# Substitutions in a minibinder against a Methanobrevibacter DUF4268 protein

The starting design was an 89-residue minibinder that rested its second and fourth helices on a largely helical surface of the target, a DUF4268 domain-containing protein from Methanobrevibacter. Nothing was measured: the structures and effects on binding were computed, and are presumably reasonable estimates.

Target sequence, possibly one domain of the protein: MASEKTVKRLQYEYWRKLNVVLIDDYPDFKPKMVKGNAYYLPLGNKFARISMSVNSIKKIQECKIIISHKQGLYNYLEQNKEQIENMVGIKLNWECKSDGNSYIGLFKYFDIVDEENWDDAIKWHLDIASMLFTEFSIWISMY

Starting binder sequence: MSEIDEAIDDLFDYLKSKNSKYSIRLAVSFAIAYPKIAGSSSAEYVQEKAKKMADSAESAKPSSSKDRRFGYRFQKKLQKVFKLAKKEK

Co-folded model of the target and the binder:
């Protein structure tokens, strides 16, 4: 089992490697230094942001929209769920939590200690983030 | 040319510069959404631009991962159109 110190080091190195890909392939996004388990991207709305994250305990990676304390926005997006998913071409996980936050996104298996899988994991994070960014920019701008 | 028509042109020029099946689908999605905000204002103009792009779909190149890489430039153009559309209504 990986120590907390080892996991924090690997997370920092993972985001640094992700930033290299971001600079090369996603010129409109600005890289930033991230030390924690989540890399946030703004979405042009003060109630919503994209989160790319790793969870070393559950051994998953996630890429999701976080809607903070704006149930009306979540309800609006959920009412259009089928059209959004048709345009994205994939089914998403839609959750409205009791803590006032809502989540729309995807997760899959990923163990950060398996560094041979990092290139694929980084590609997945950025591909999903870009897909969520483009489609949800349309729908959020309509709200 | 009105300010909103200029913003619509700027958005569609950007989508056309990608010249992919994905950018065409995005243009169609925008054209469906636009009248819900703007009503009839410039709606025929938007529909005509999206139809022109959709008619080229058979000649468009297959989508790649790079063709789906839209970012803040796309978002800014989109937001400008909807901001102007909301002001007119």

From the binder's second helix, Leu26, Ser29, Ala33 and Ile37 covered the target's Met87, Ile138 and Met142. The fourth helix lay along the target from Ser130 to Tyr143, while its Arg69 and Arg73 formed salt bridges with target Asp25 and Asp28. Each trial altered the best binder so far, called the template, and was compared with it.

## 1. Tyrosine in place of Arg68

Arg68, in the binder's fourth helix, hydrogen-bonded to the backbone of target Val88 and, through its own backbone, to target Ser130. With tyrosine here the design ranked better and became the template. Only the Ser130 bond remained, while binder Ala33 and Ile37 reached target Trp139. The local contacts did not explain the gain.

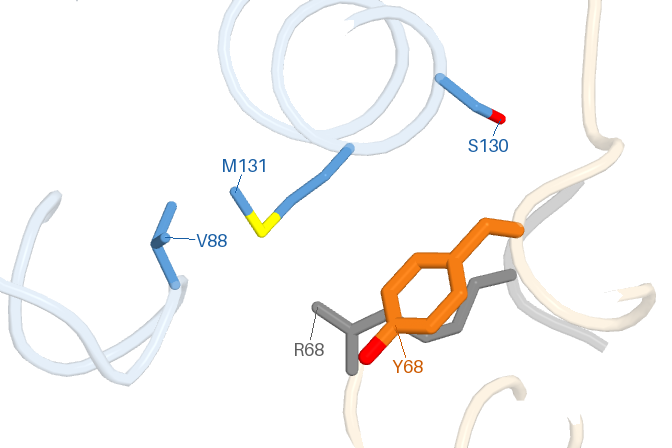
Tyrosine (orange) in place of Arg68 (gray), with target Val88, Ser130 and Met131 in blue. Only one of the repeated predictions is pictured each time, with dashes for its possible hydrogen bonds; the text follows the consensus of the predictions, so the two can differ.

## 2. Phenylalanine in place of Tyr68

This substitution removed the hydroxyl from Tyr68, whose backbone bonded to target Ser130. A predicted gain followed, and phenylalanine was carried forward. The backbone bond persisted, suggesting that the hydroxyl was unnecessary and a less polar ring suited the site.

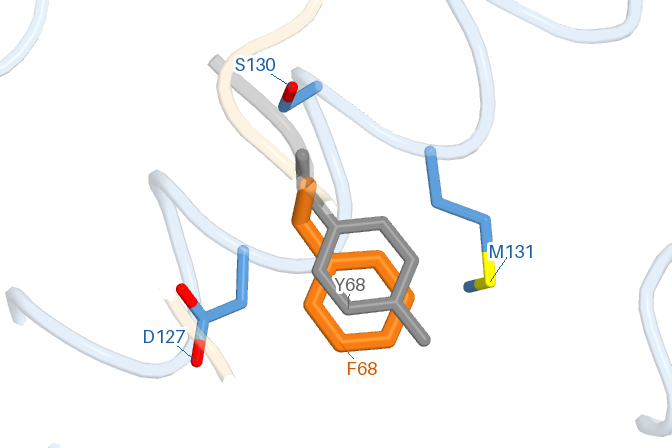
Phenylalanine in place of Tyr68, beside target Asp127, Ser130 and Met131.

## 3. Lysine in place of Gln75

Gln75, midway along the binder's fourth helix, lay against target Phe133 and hydrogen-bonded to target Ser137 and the Leu43 backbone. The lysine variant ranked far worse and was discarded. It could not be placed reliably on the target. An amide both donates and accepts hydrogen bonds, and a longer, charged side chain that only donates probably could not fill that role.

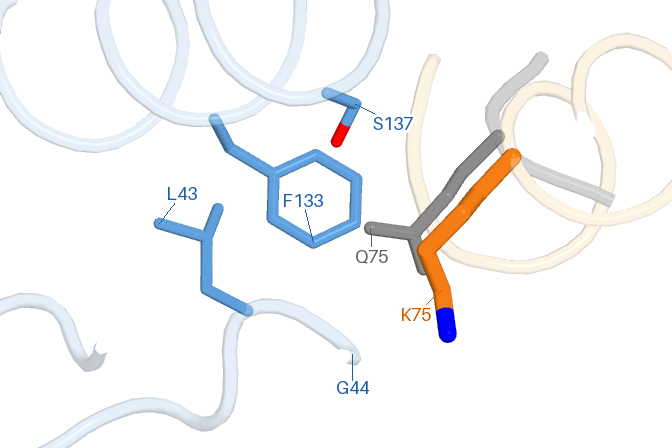
Lysine in place of Gln75, with target Leu43, Gly44, Phe133 and Ser137.

## 4. Serine in place of Asp67

Asp67, in the loop before the binder's fourth helix, had no lasting contact with the target. Serine ranked better and entered the template. It only grazed target Asp25, Ser130 and Thr134, but neighbouring Phe68 now met target Leu22 and Tyr26 and bonded through its backbone to Asp25. Removing a negative charge near an acidic patch may have let this segment settle closer.

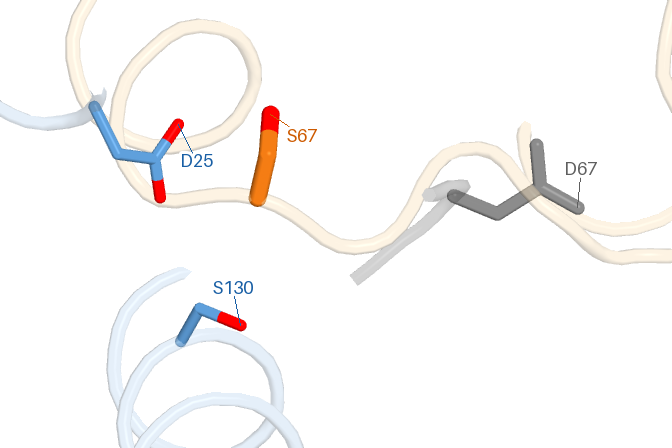
Serine in place of Asp67 near target Asp25 and Ser130, with the old binder superimposed on the new pose.

## 5. Alanine in place of Phe82

Late in the binder's fourth helix, Phe82 rested on target Ser141 and Met142. Shortening it to alanine brought a predicted gain, and the substitution was kept. Ala82 still touched Ser141, and the binder shifted: its Leu26, Phe30 and Ile32 picked up target Ile138, Met142 and Trp139, respectively, although Phe68 lost some recent contacts. The bulky ring may have prevented a better seating of the second helix.

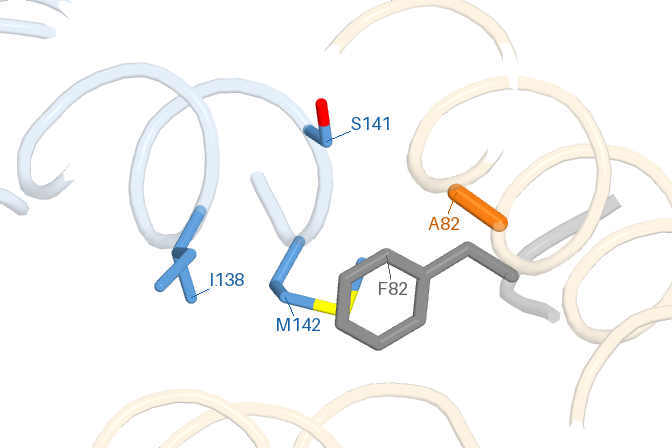
Alanine in place of Phe82, with target Ile138, Ser141 and Met142.

## 6. Histidine in place of Phe74

Phe74, in the binder's fourth helix, leaned on target Thr134 and Ile138. Histidine ranked worse, leaving the template unchanged. It instead touched target Phe133 and hydrogen-bonded to Ser137, which lost its bond to binder Gln75. The polar ring may have competed for the glutamine's partner while giving up nonpolar contact.

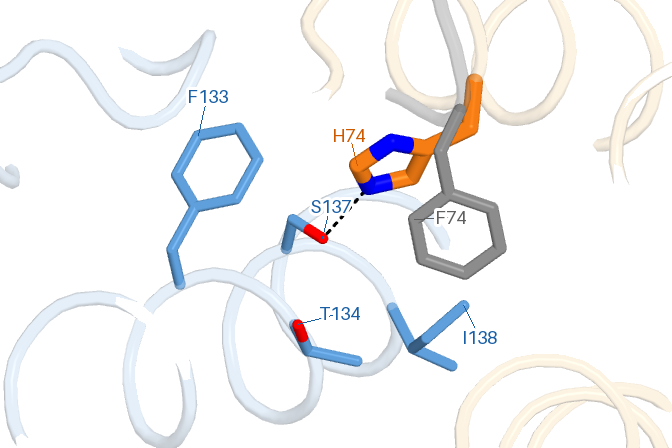
Histidine in place of Phe74, among target Phe133, Thr134, Ser137 and Ile138.

## 7. Methionine in place of Leu26 and phenylalanine in place of Arg69

Leu26, in the binder's second helix, contacted target Thr134 and Ile138. Arg69, in the fourth, touched target Tyr26 and held Asp25 by a salt bridge and a bond to its backbone. Together the substitutions produced a large predicted loss, and neither was kept. Both new side chains met target Phe133, while binder Tyr72 lost target Phe29 and Pro42. Crowding around Phe133 was a possible cause, but the two effects could not be separated.

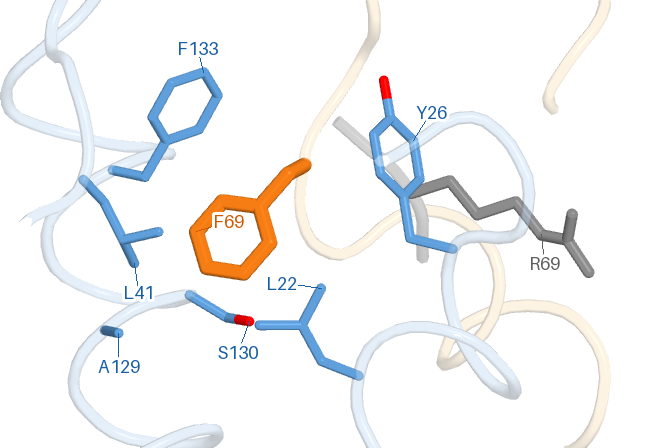
Phenylalanine in place of Arg69 near target Leu22, Tyr26 and Phe133, with the old binder superimposed on the new pose.

## 8. Lysine in place of Arg69

Lysine preserved the positive charge of Arg69, the partner of target Asp25 and Tyr26. The ranking hardly moved, and arginine stayed. Lys69 only brushed Asp25, while binder Phe70 gained target Thr134, so the salt bridge appeared dispensable.

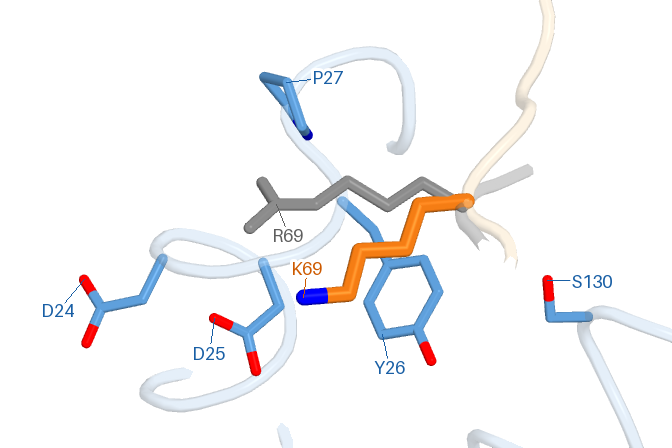
Lysine in place of Arg69, with target Asp24, Asp25, Tyr26 and Pro27.

## 9. Arginine in place of Tyr34

Tyr34, in the binder's second helix, lay against target Met142. With arginine the design ranked far worse and was set aside. Arg34 scarcely reached Met142, and binder Tyr72 and Lys86 lost their bonds to the backbone of target Pro42 and Ser141. Methionine associates readily with aromatic rings, and a flexible, charged group was probably a poor replacement.

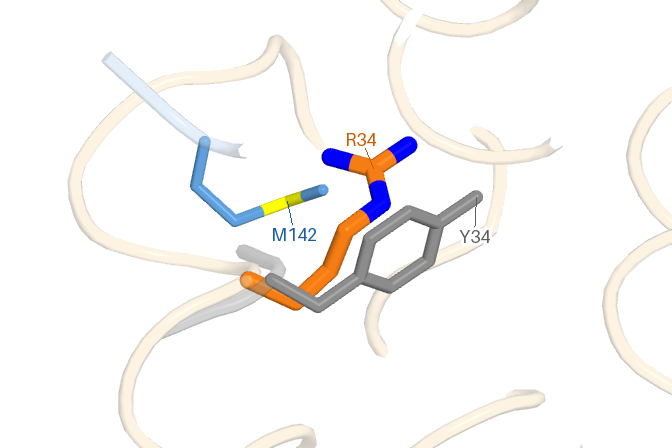
Arginine in place of Tyr34, beside target Met142.

## 10. Leucine in place of Phe74

This trial put a smaller nonpolar side chain where Phe74 met target Thr134 and Ile138. It ranked about level with the template and was not adopted. Leu74 kept the Thr134 contact and binder Gln75 drew against target Leu43, although the bond from binder Tyr72 to target Pro42 disappeared. Given the histidine result, nonpolar character seemed to matter more here than a ring.

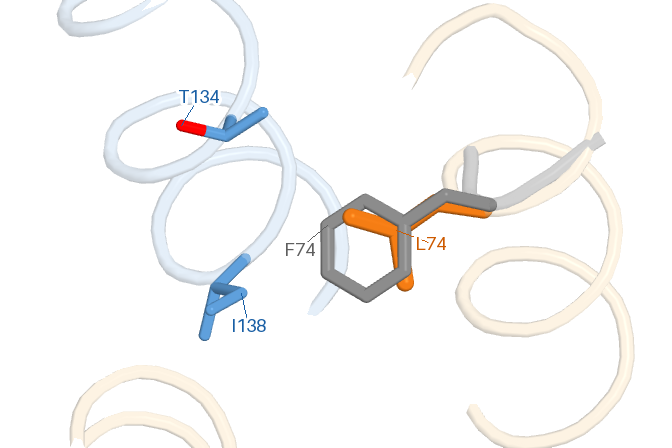
Leucine in place of Phe74, with target Thr134 and Ile138.

## 11. Glycine in place of Tyr72

From the binder's fourth helix, Tyr72 sat among target Asp28, Phe29, Pro42 and Phe133 and bonded to the Pro42 backbone. The predicted loss with glycine was large, so tyrosine remained. Gly72 made only a glancing contact with Asp28. Removing the ring probably emptied a largely nonpolar site, and glycine may also have loosened the helix.

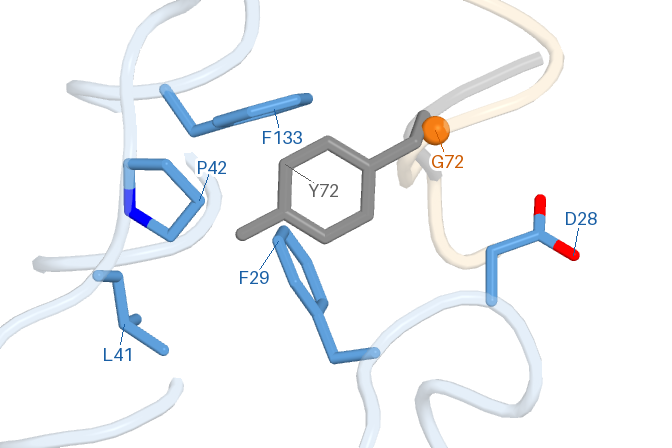
Glycine in place of Tyr72, with target Asp28, Phe29, Pro42 and Phe133.

## 12. Valine in place of Ile37 and asparagine in place of Phe70

Binder Ile37, in the second helix, touched target Met142, and binder Phe70, in the fourth, touched target Tyr26, Ala129, Ser130 and Phe133. The double substitution ranked about the same, and the template stood. Val37 still reached Met142, whereas Asn70 retained only Tyr26. The contacts did not explain why losing the ring was tolerated.

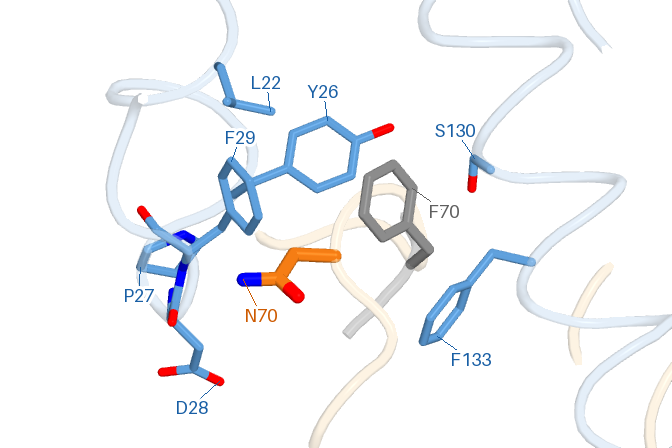
Asparagine in place of Phe70, near target Tyr26, Ser130 and Phe133.

## 13. Glutamate in place of Arg73

Glutamate reversed the charge of Arg73, which formed a salt bridge from the binder's fourth helix to target Asp28. Neither a clear gain nor a loss was predicted, and arginine was retained. Glu73 found no stable partner on the target. The bridge apparently contributed little, as is common when water competes for charged groups.

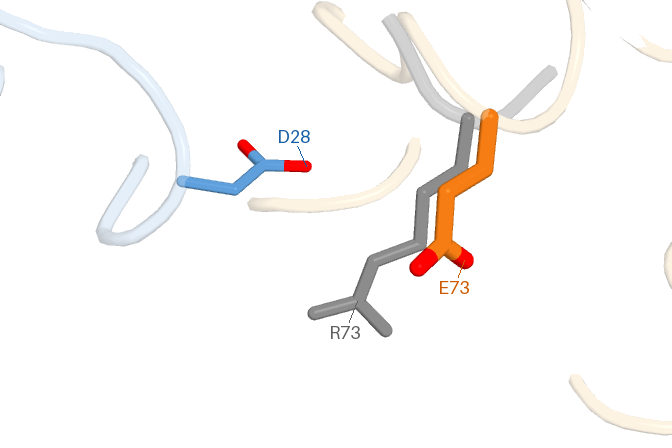
Glutamate in place of Arg73, with target Asp28.

## 14. Tyrosine in place of Lys66 and leucine in place of Phe74

The binder's loop residue Lys66 made no persistent contact, while its Phe74 rested on target Thr134 and Ile138. The pair ranked better, and both entered the template. Tyr66 lay across target Ser130, Met131 and Thr134, and Leu74 only skimmed Thr134. Binder Phe68 regained target Leu22 and Asp25, while binder Tyr72 lost target Phe29 and Pro42. Since leucine alone had been neutral, the added aromatic surface was the likelier cause, although Tyr66 was never tried by itself.

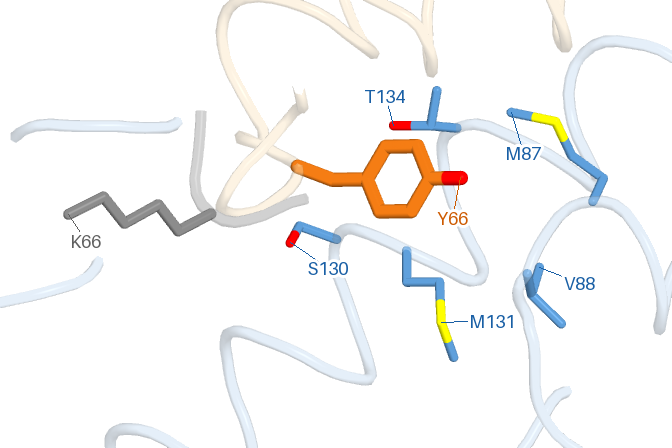
Tyrosine in place of Lys66 near target Ser130, Met131 and Thr134, with the old binder superimposed on the new pose.

## 15. Lysine in place of Tyr72

In this template, Tyr72 sat against the rings of target Tyr26 and Phe133. Lysine ranked far worse and was dropped. It held no consistent contact, the binder shifted, and its Ser29 and Ile32 left target Trp139. As with glycine, the result suggested that the ring helped to position the whole binder.

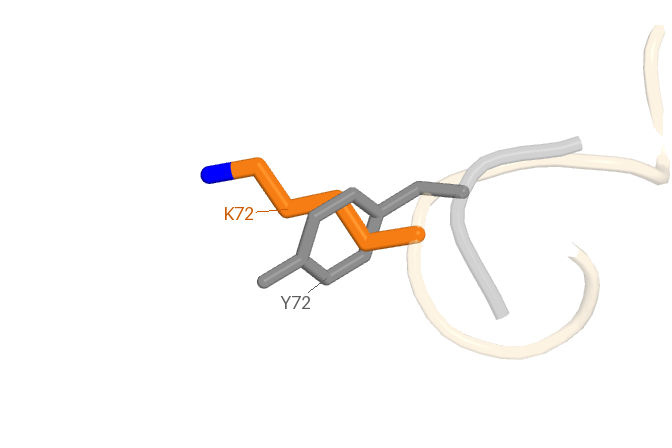
Lysine in place of Tyr72, with the old binder superimposed on the new pose and no target residue near enough to draw.

## 16. Threonine in place of Gln75

Gln75 still touched target Phe133 and bonded to target Ser137 and the Leu43 backbone. A large predicted loss came with threonine, and glutamine stayed. Thr75 made neither bond, and second-helix contacts with target Ile138 and Trp139 were lost. Threonine was probably too short to span the site, which, given the lysine result, seemed to need both the reach and the amide of glutamine.

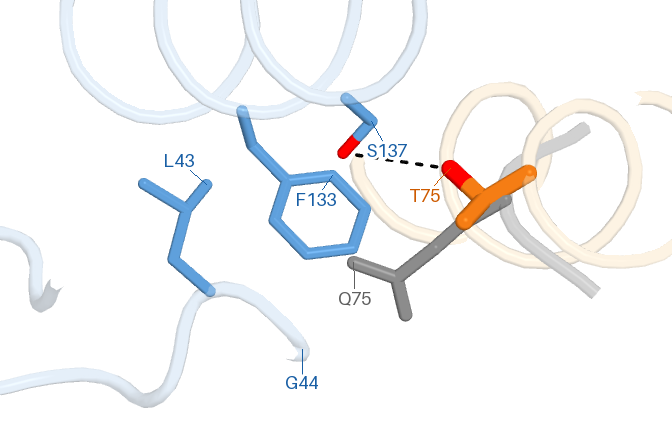
Threonine in place of Gln75, with target Leu43, Gly44, Phe133 and Ser137.

## 17. Glutamine in place of Lys36

Lys36, in the binder's second helix, lay alongside target Tyr76. Glutamine left the ranking essentially unchanged and was not adopted. It made the same contact, which suggested that the charge was unimportant.

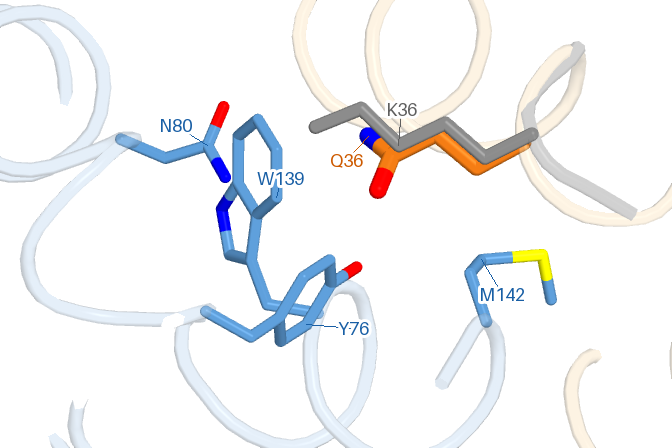
Glutamine in place of Lys36, with target Tyr76, Asn80, Trp139 and Met142.

## The final design and the target's preferences

The best design was the template from trial 14, which ranked far better than the start and had a confidently predicted interface. It carried Tyr66, Ser67, Phe68, Leu74 and Ala82.

Final binder sequence: MSEIDEAIDDLFDYLKSKNSKYSIRLAVSFAIAYPKIAGSSSAEYVQEKAKKMADSAESAKPSSSYSFRFGYRLQKKLQKVAKLAKKEK

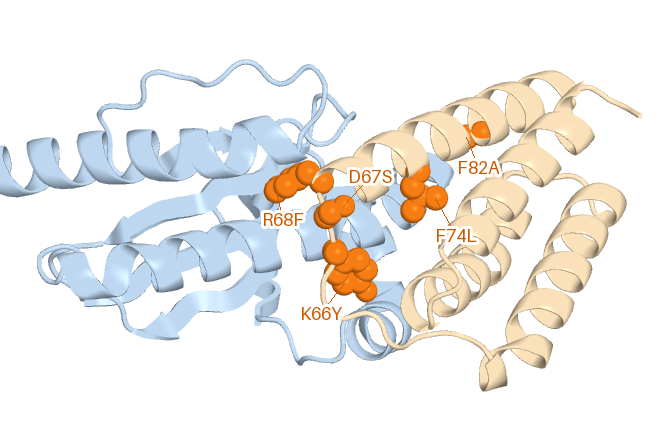
The final complex, with the target in pale blue, the binder in pale orange and side chains that differ from the start as orange spheres.

The predictions favored a fourth helix anchored by an aromatic ring at binder position 72, against target Tyr26 and Phe133, and by glutamine at 75, bridging target Ser137 and the Leu43 backbone. They preferred phenylalanine at 68, which finally lay among target Leu22, Tyr26, Leu41 and Phe133, and small, neutral residues at 67 and 82. Tyrosine at 66 was favored in combination with leucine at 74. On the second helix, they favored a largely nonpolar face over target Ile138, Trp139 and Met142, including the ring of binder Tyr34.

The salt bridges from binder positions 69 and 73 each appeared dispensable, as did the charge at 36. The changes to avoid, by these predictions, were removing the ring at 72, exchanging the amide at 75, placing a charge at 34 and putting a competing polar group at 74.